Biochemist: The target is a TfoX N-terminal domain-containing protein from the Bacteroidota/Chlorobiota group.

Target sequence: MAVSEDYITYLRDQLADLGEITGKKMFGGYGFFHEGKMFAMVGHGAFRLKVDDTNRQDFVDRGMEPFHSGGKKKGMPYWEVPVEVIEDRAELTRWARKSVAIAHSA

Starting minibinder: SDEAFEAVQEFFEEHEDDEAFADIIKELLELVRKARNVEELFSLIIDKAEKDGEDPEAVLRFFYELVIDNKEDAEEAQEFRRIYERRLRRYRRR

This is the structural model for those sequences.
Amino acid sequence: MAVSEDYITYLRDQLADLGEITGKKMFGGYGFFHEGKMFAMVGHGAFRLKVDDTNRQDFVDRGMEPFHSGGKKKGMPYWEVPVEVIEDRAELTRWARKSVAIAHSA
Amino acid sequence: SDEAFEAVQEFFEEHEDDEAFADIIKELLELVRKARNVEELFSLIIDKAEKDGEDPEAVLRFFYELVIDNKEDAEEAQEFRRIYERRLRRYRRR
């Protein structure tokens, strides 16, 4: 087991205000889906949300940046969410709603 | 098609040292280096996911989104999407 089932349960509870979400095992971790679109994952020990130009600043403001954010390429589209956001259900919901919207616009 | 596949190879080689996704990138790069074209690559990804006890559609979707979000060439992106959709349909008929 690469990721704790207790942690996945906690995350799903913290995300409950999004409505129905589903999950699937992937890459030794777990993918989170809303209406068939992946918006989040647990991978390499971290909970990550889908990012594009519309929500990138939220992460930058909290000191979270992708490794290849130096301006040449977009890099990996799932960025680590800071723990203080994960633990604040209302704030997590606001961030996750943006990632859900990004996932559906693709 | 060869140009679309070469772009995938370049993407993964440029990100080989990505610490946040290091294990995933290394695993995918092994498959990218083994494959001869995009369609074979998708088949290898599905096979690996099944071998690892993971959901092949989720793994393939993540790989597809990772690549498509970083493609700059519209023609290559459209070809890549067409191949992905075809492979996914074939998988779902199993």

Structural biologist: The structures, and every verdict on whether binding rises, falls or holds, are computed rather than measured.

Biochemist: What happens with E19N/L28W in the binder?

Structural biologist: Glu19 grazes the target's His44, and Leu28 rests on its Phe27. The mutant scores below the starting design, which remains our reference. No reliable bound arrangement emerges. Tryptophan may be too bulky here, but either replacement could be responsible.

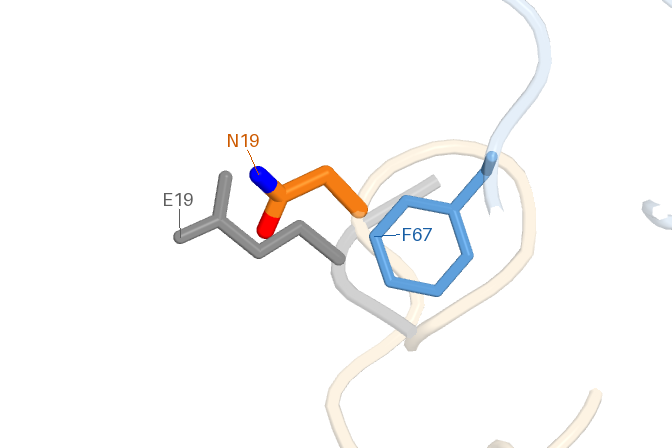
The E19N site near target Phe67, with the old side chain gray, the new one orange and target residues blue. These views use one predicted model apiece and draw its polar contacts as dashes; a bond that most other predictions lack is treated as absent in the text.

Biochemist: And F21W/E54D?

Structural biologist: Phe21 lies against target Met41, Arg48 and Met76. Glu54 touches target Lys25, Met26 and Phe27, and hydrogen-bonds to the backbone of Phe27 and Gly28. The pair is expected to enhance affinity and becomes the reference. Trp21 additionally reaches target Tyr78, while the shorter Asp54 retains Lys25, Met26 and the Phe27 hydrogen bond. The larger ring may fill its site better, though the two effects cannot be separated.

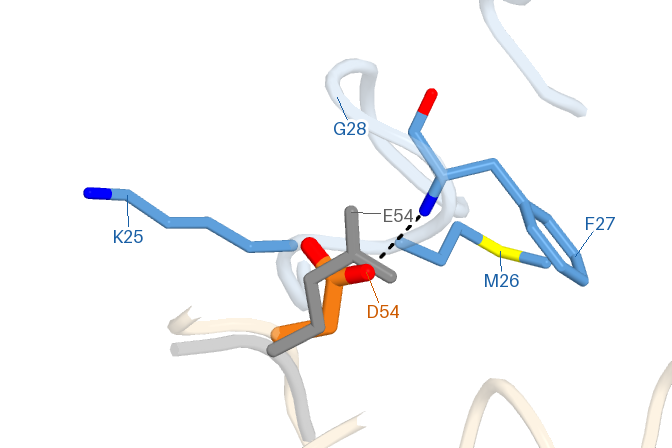
E54D beside target Lys25, Met26, Phe27 and Gly28.

Biochemist: What about W21R/N70D?

Structural biologist: Trp21 occupies that largely hydrophobic site, and Asn70 brushes target Lys74 and Gly75. By the model, this mutant is less likely to bind, and it finds no convincing placement. Arginine plausibly suits the methionines and nearby Arg48 poorly, although Asp70 may contribute.

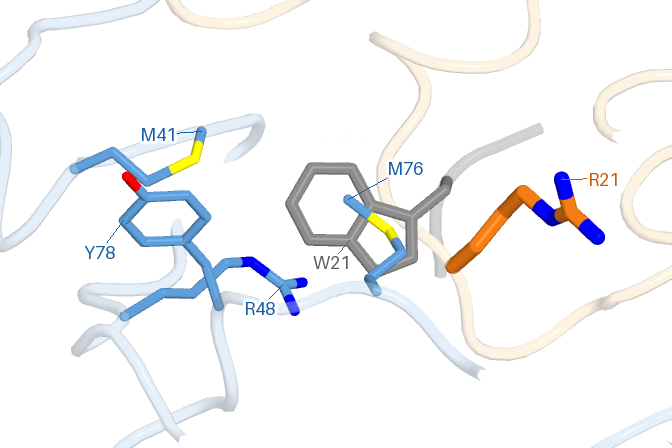
W21R among target Met41, Arg48, Met76 and Tyr78.

Biochemist: What does R61Q do?

Structural biologist: Arg61, on the binder's fourth helix, sits near the target's similarly positive Lys37. The replacement scores above the reference and is kept. Gln61 hydrogen-bonds to the backbone of target Gly36 and Met38, so a neutral amide probably both relieves repulsion and adds attachment.

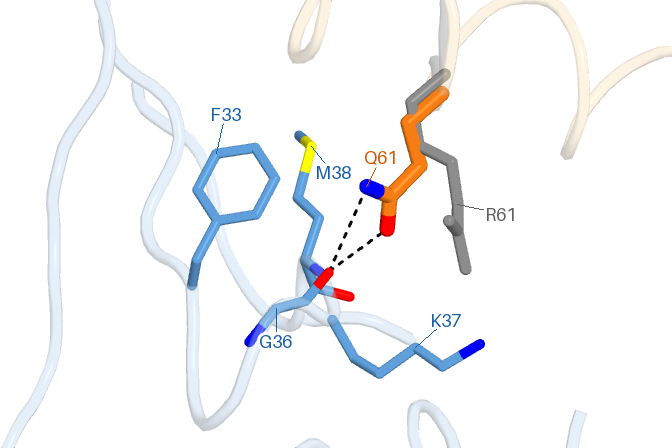
R61Q with target Phe33, Gly36, Lys37 and Met38.

Biochemist: And E65N, a turn along that helix?

Structural biologist: Glu65 forms a salt bridge with target Lys50 and a hydrogen bond with Tyr78. Asparagine is expected to enhance affinity, so it carries forward. It hydrogen-bonds to both residues and also leans on Tyr78. A closer fit apparently outweighs the lost charge pairing.

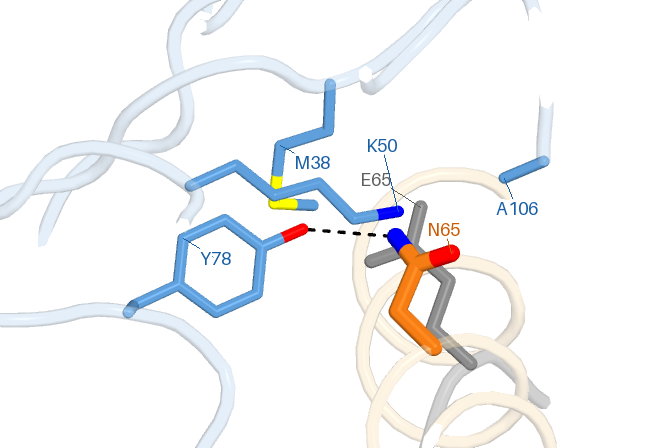
E65N near target Met38, Lys50 and Tyr78.

Biochemist: How does D69H fare?

Structural biologist: Asp69 hydrogen-bonds through its backbone to target Lys74. The mutant scores level with the reference and is not adopted. His69 lies against target Lys74 and Pro77 instead. Elsewhere, binder Glu14 gains a salt bridge to target Lys73, while binder Phe62 leaves target Met38, among other exchanges that may cancel out.

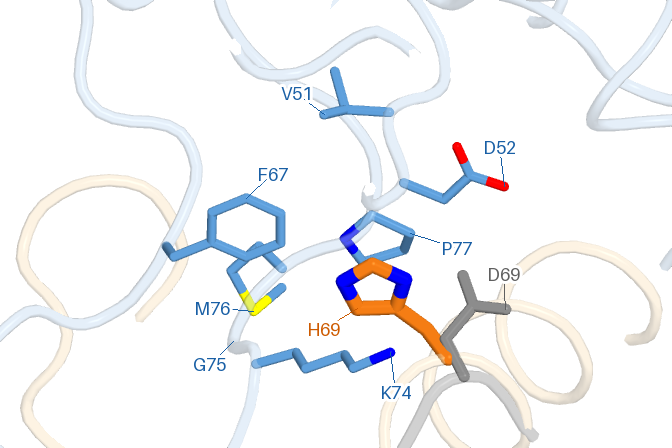
D69H beside target Lys74, Gly75, Met76 and Pro77.

Biochemist: What about F11Y, in the first helix?

Structural biologist: Phe11 only skims target Met76. Tyrosine is expected to reduce affinity, so phenylalanine stays. The new ring also just skims Met76, and binder Asp18 loses touch with target Phe67. The contacts offer no clear explanation.

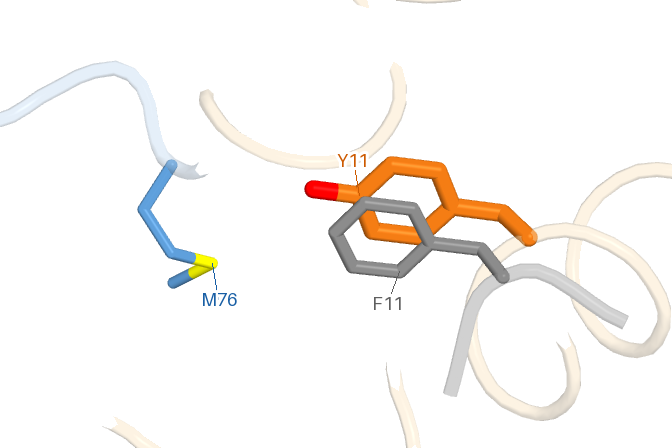
F11Y near target Met76.

Biochemist: And L66H?

Structural biologist: Leu66, in the fourth helix, nestles against target Met76 and Pro77. This mutant scores far below the reference. His66 keeps Met76, trades Pro77 for contact and a hydrogen bond with target Tyr78, and the binder shifts. A polar ring probably fits this nonpolar spot badly, despite the added bond.

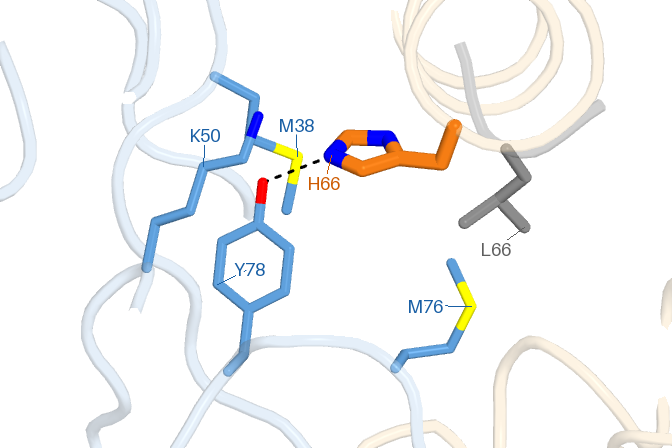
L66H near target Lys50, Met76 and Tyr78, with the old binder overlaid on the new pose.

Biochemist: What comes of E27R/L28M in the second helix?

Structural biologist: The binder's Glu27 grazes the target's Phe27, and Leu28 rests against it. The model rates the mutant less likely to bind. Both new side chains touch that ring, but binder Asp23 loses target His44, and binder Asp69 loses its bond to target Lys74. Those losses may matter, though neither replacement can be singled out.

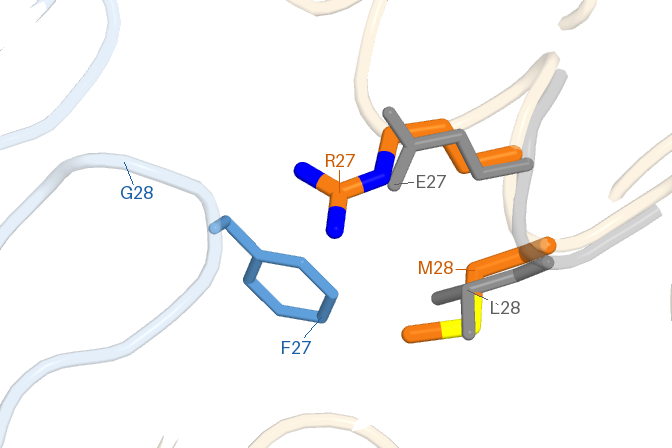
E27R/L28M beside target Phe27 and Gly28.

Biochemist: And W21F/L66M?

Structural biologist: Trp21 contacts target Met41, Arg48, Met76 and Tyr78, while Leu66 contacts Met76 and Pro77. Together the replacements are expected to reduce affinity. Phe21 gives up Arg48 and Tyr78, and Met66 gives up Pro77. Thinner packing at either site could account for it.

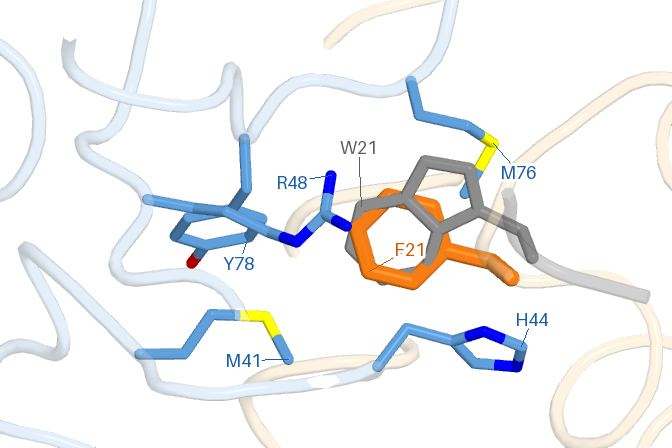
W21F among target Met41, Arg48, Met76 and Tyr78.

Biochemist: What does A58K do?

Structural biologist: Ala58, in the fourth helix, is tucked against target Lys24, Met26 and Phe33. With lysine the design is much less likely to bind, by the model, and no dependable complex is predicted. A long, positive side chain presumably lacks room and repels Lys24.

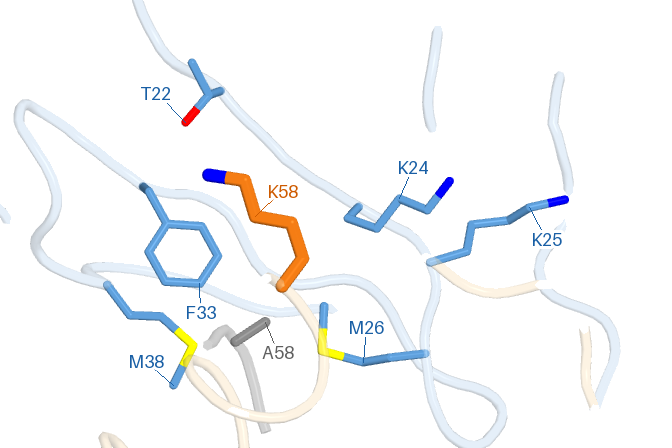
A58K facing target Lys24, Met26 and Phe33.

Biochemist: And next door, V59A?

Structural biologist: Val59 touches target Met26 and Phe27. Alanine scores above the reference and is carried forward. It keeps only Phe27, but binder Ile45 now reaches that ring, binder Phe11 meets target Met76, and binder Glu19 bonds to target His44. Other contacts lapse, including binder Ile24 with Phe27. The smaller side chain may let the helices settle more favorably.

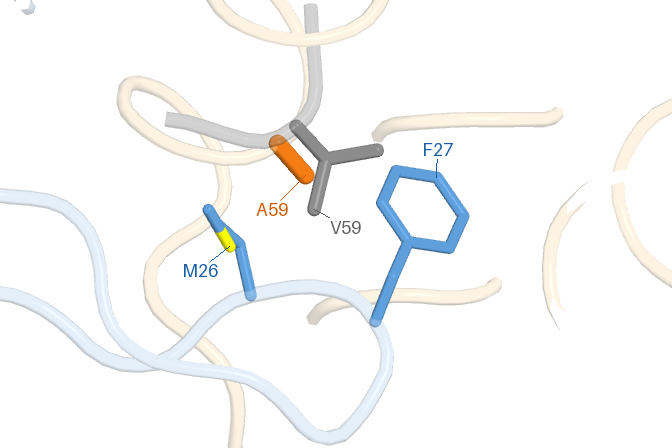
V59A beside target Met26 and Phe27.

Biochemist: What about E19L?

Structural biologist: Glu19, in a loop, now hydrogen-bonds through its backbone to target His44. The replacement is expected to reduce affinity. Leu19 makes no lasting target contact, although binder Trp21 regains target Arg48. Leucine may alter the loop while leaving a greasy side chain exposed.

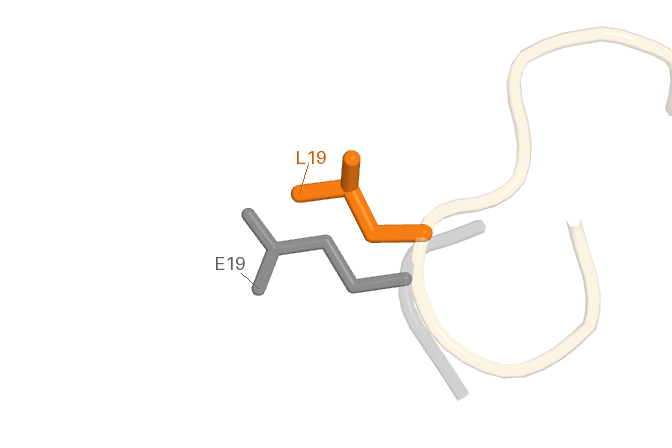
The E19L site, with no target residue close enough to be drawn.

Biochemist: How does L28I compare?

Structural biologist: Leu28 still sits on target Phe27. The isoleucine mutant is more likely to bind, by the model, and becomes the reference. Ile28 keeps that contact, binder Ile24 returns to the ring, and binder Phe12 reaches target Met76, though Glu19's hydrogen bond goes. Since tryptophan and methionine appear in lower-scoring pairs, a compact, branched shape may fit best.

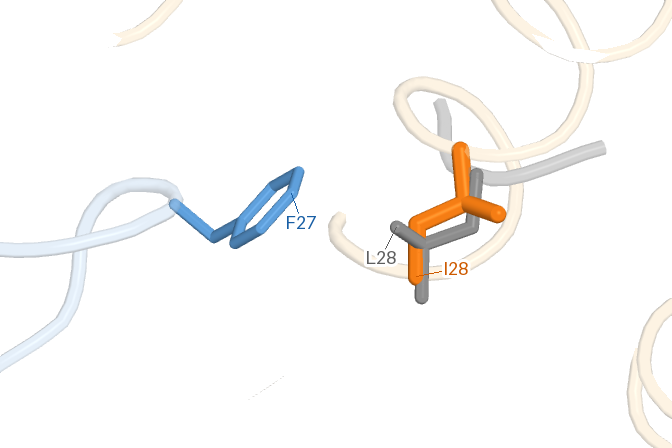
L28I against target Phe27.

Biochemist: And G53A/A58V?

Structural biologist: Gly53, in a loop, lightly touches target Lys25, and Ala58 faces target Lys24, Met26 and Phe33. The mutant scores far below the reference. Val58 keeps those neighbors, but Ala53 has no stable contact. Binder Asp55 loses its backbone pairing with Lys25, and binder Asn65 its bond to target Tyr78. Crowding at 58 would agree with the lysine result, but losing glycine could also distort the loop.

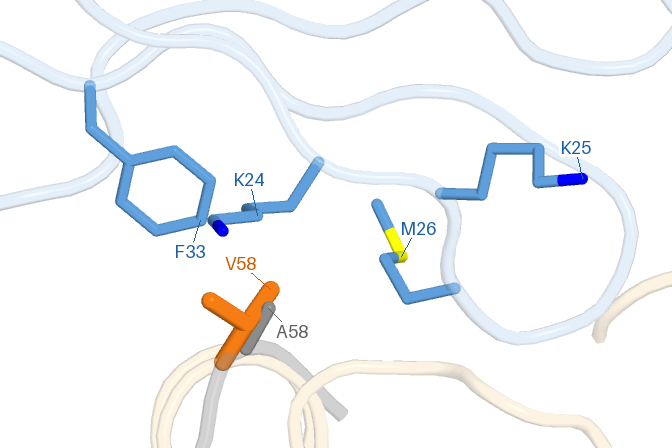
A58V facing target Lys24, Lys25, Met26 and Phe33.

Biochemist: What does N70A do?

Structural biologist: Asn70 has no persistent target contact in the current reference. Expected affinity is essentially unchanged, and asparagine stays. Ala70 is equally detached, which probably explains the tolerance, although binder Ile24 slips off target Phe27.

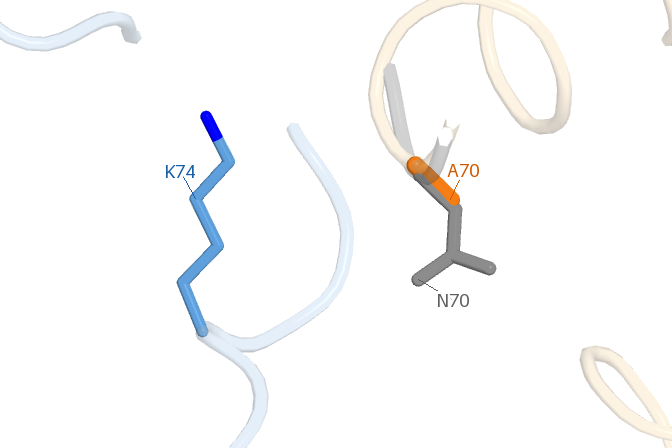
N70A near target Lys74.

Biochemist: And A20G?

Structural biologist: The loop residue Ala20 brushes target His44 and Arg48. Glycine scores about the same and is not adopted. It brushes the same residues, while binder Glu14 gains target Lys73 and binder Ile24 loses target Phe27. The methyl group seems to contribute little.

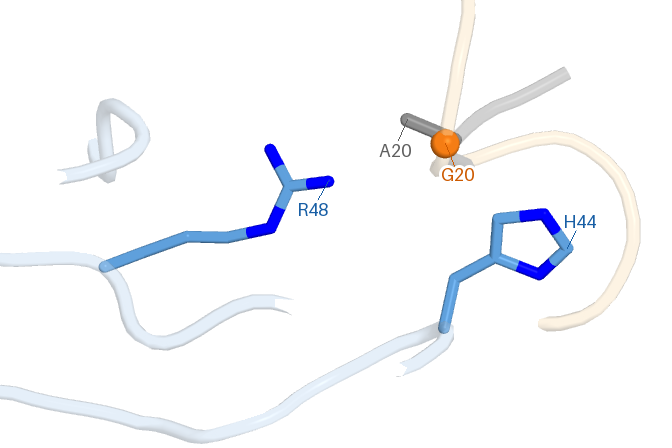
A20G near target His44 and Arg48.

Biochemist: Which design is best overall?

Structural biologist: The one carrying F21W/L28I/E54D/V59A/R61Q/E65N. It scores far above the start, and its interface is predicted with confidence.

Final sequence: SDEAFEAVQEFFEEHEDDEAWADIIKEILELVRKARNVEELFSLIIDKAEKDGDDPEAALQFFYNLVIDNKEDAEEAQEFRRIYERRLRRYRRR

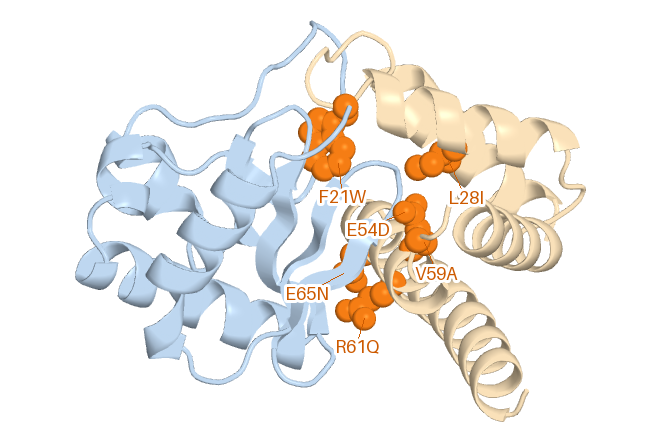
The final complex, with the target pale blue, the binder pale orange and side chains that differ from the start as orange spheres.

Biochemist: So what does this target want from a binder?

Structural biologist: The predictions favor hydrophobic cover for two areas. Target Phe27 is surrounded by binder Ile24, Ile28, Ile45, Ala59 and Phe62. The target's Met41, Met76, Pro77 and Tyr78 take large nonpolar side chains, notably Trp21, Phe62 and Leu66, with Phe11, Phe12 and Ile25 also covering Met76.

Small residues are favored at binder positions 58 and 59. Nearby, binder Asp54 hydrogen-bonds to the target's Phe27 backbone, and Asp55 pairs with its Lys24 side chain and Lys25 backbone. Neutral amides suit binder positions 61 and 65, bonding respectively to the target's Gly36 and Met38 backbone and to its Tyr78. Binder positions 20, 69 and 70 tolerate the single replacements tried.

The predictions argue against positive charge at binder positions 58 and 61, histidine at 66, tyrosine at 11 and leucine at 19. On evidence from paired replacements only, they also discourage arginine at 21, tryptophan at 28, and adding bulk at 53 and 58 together.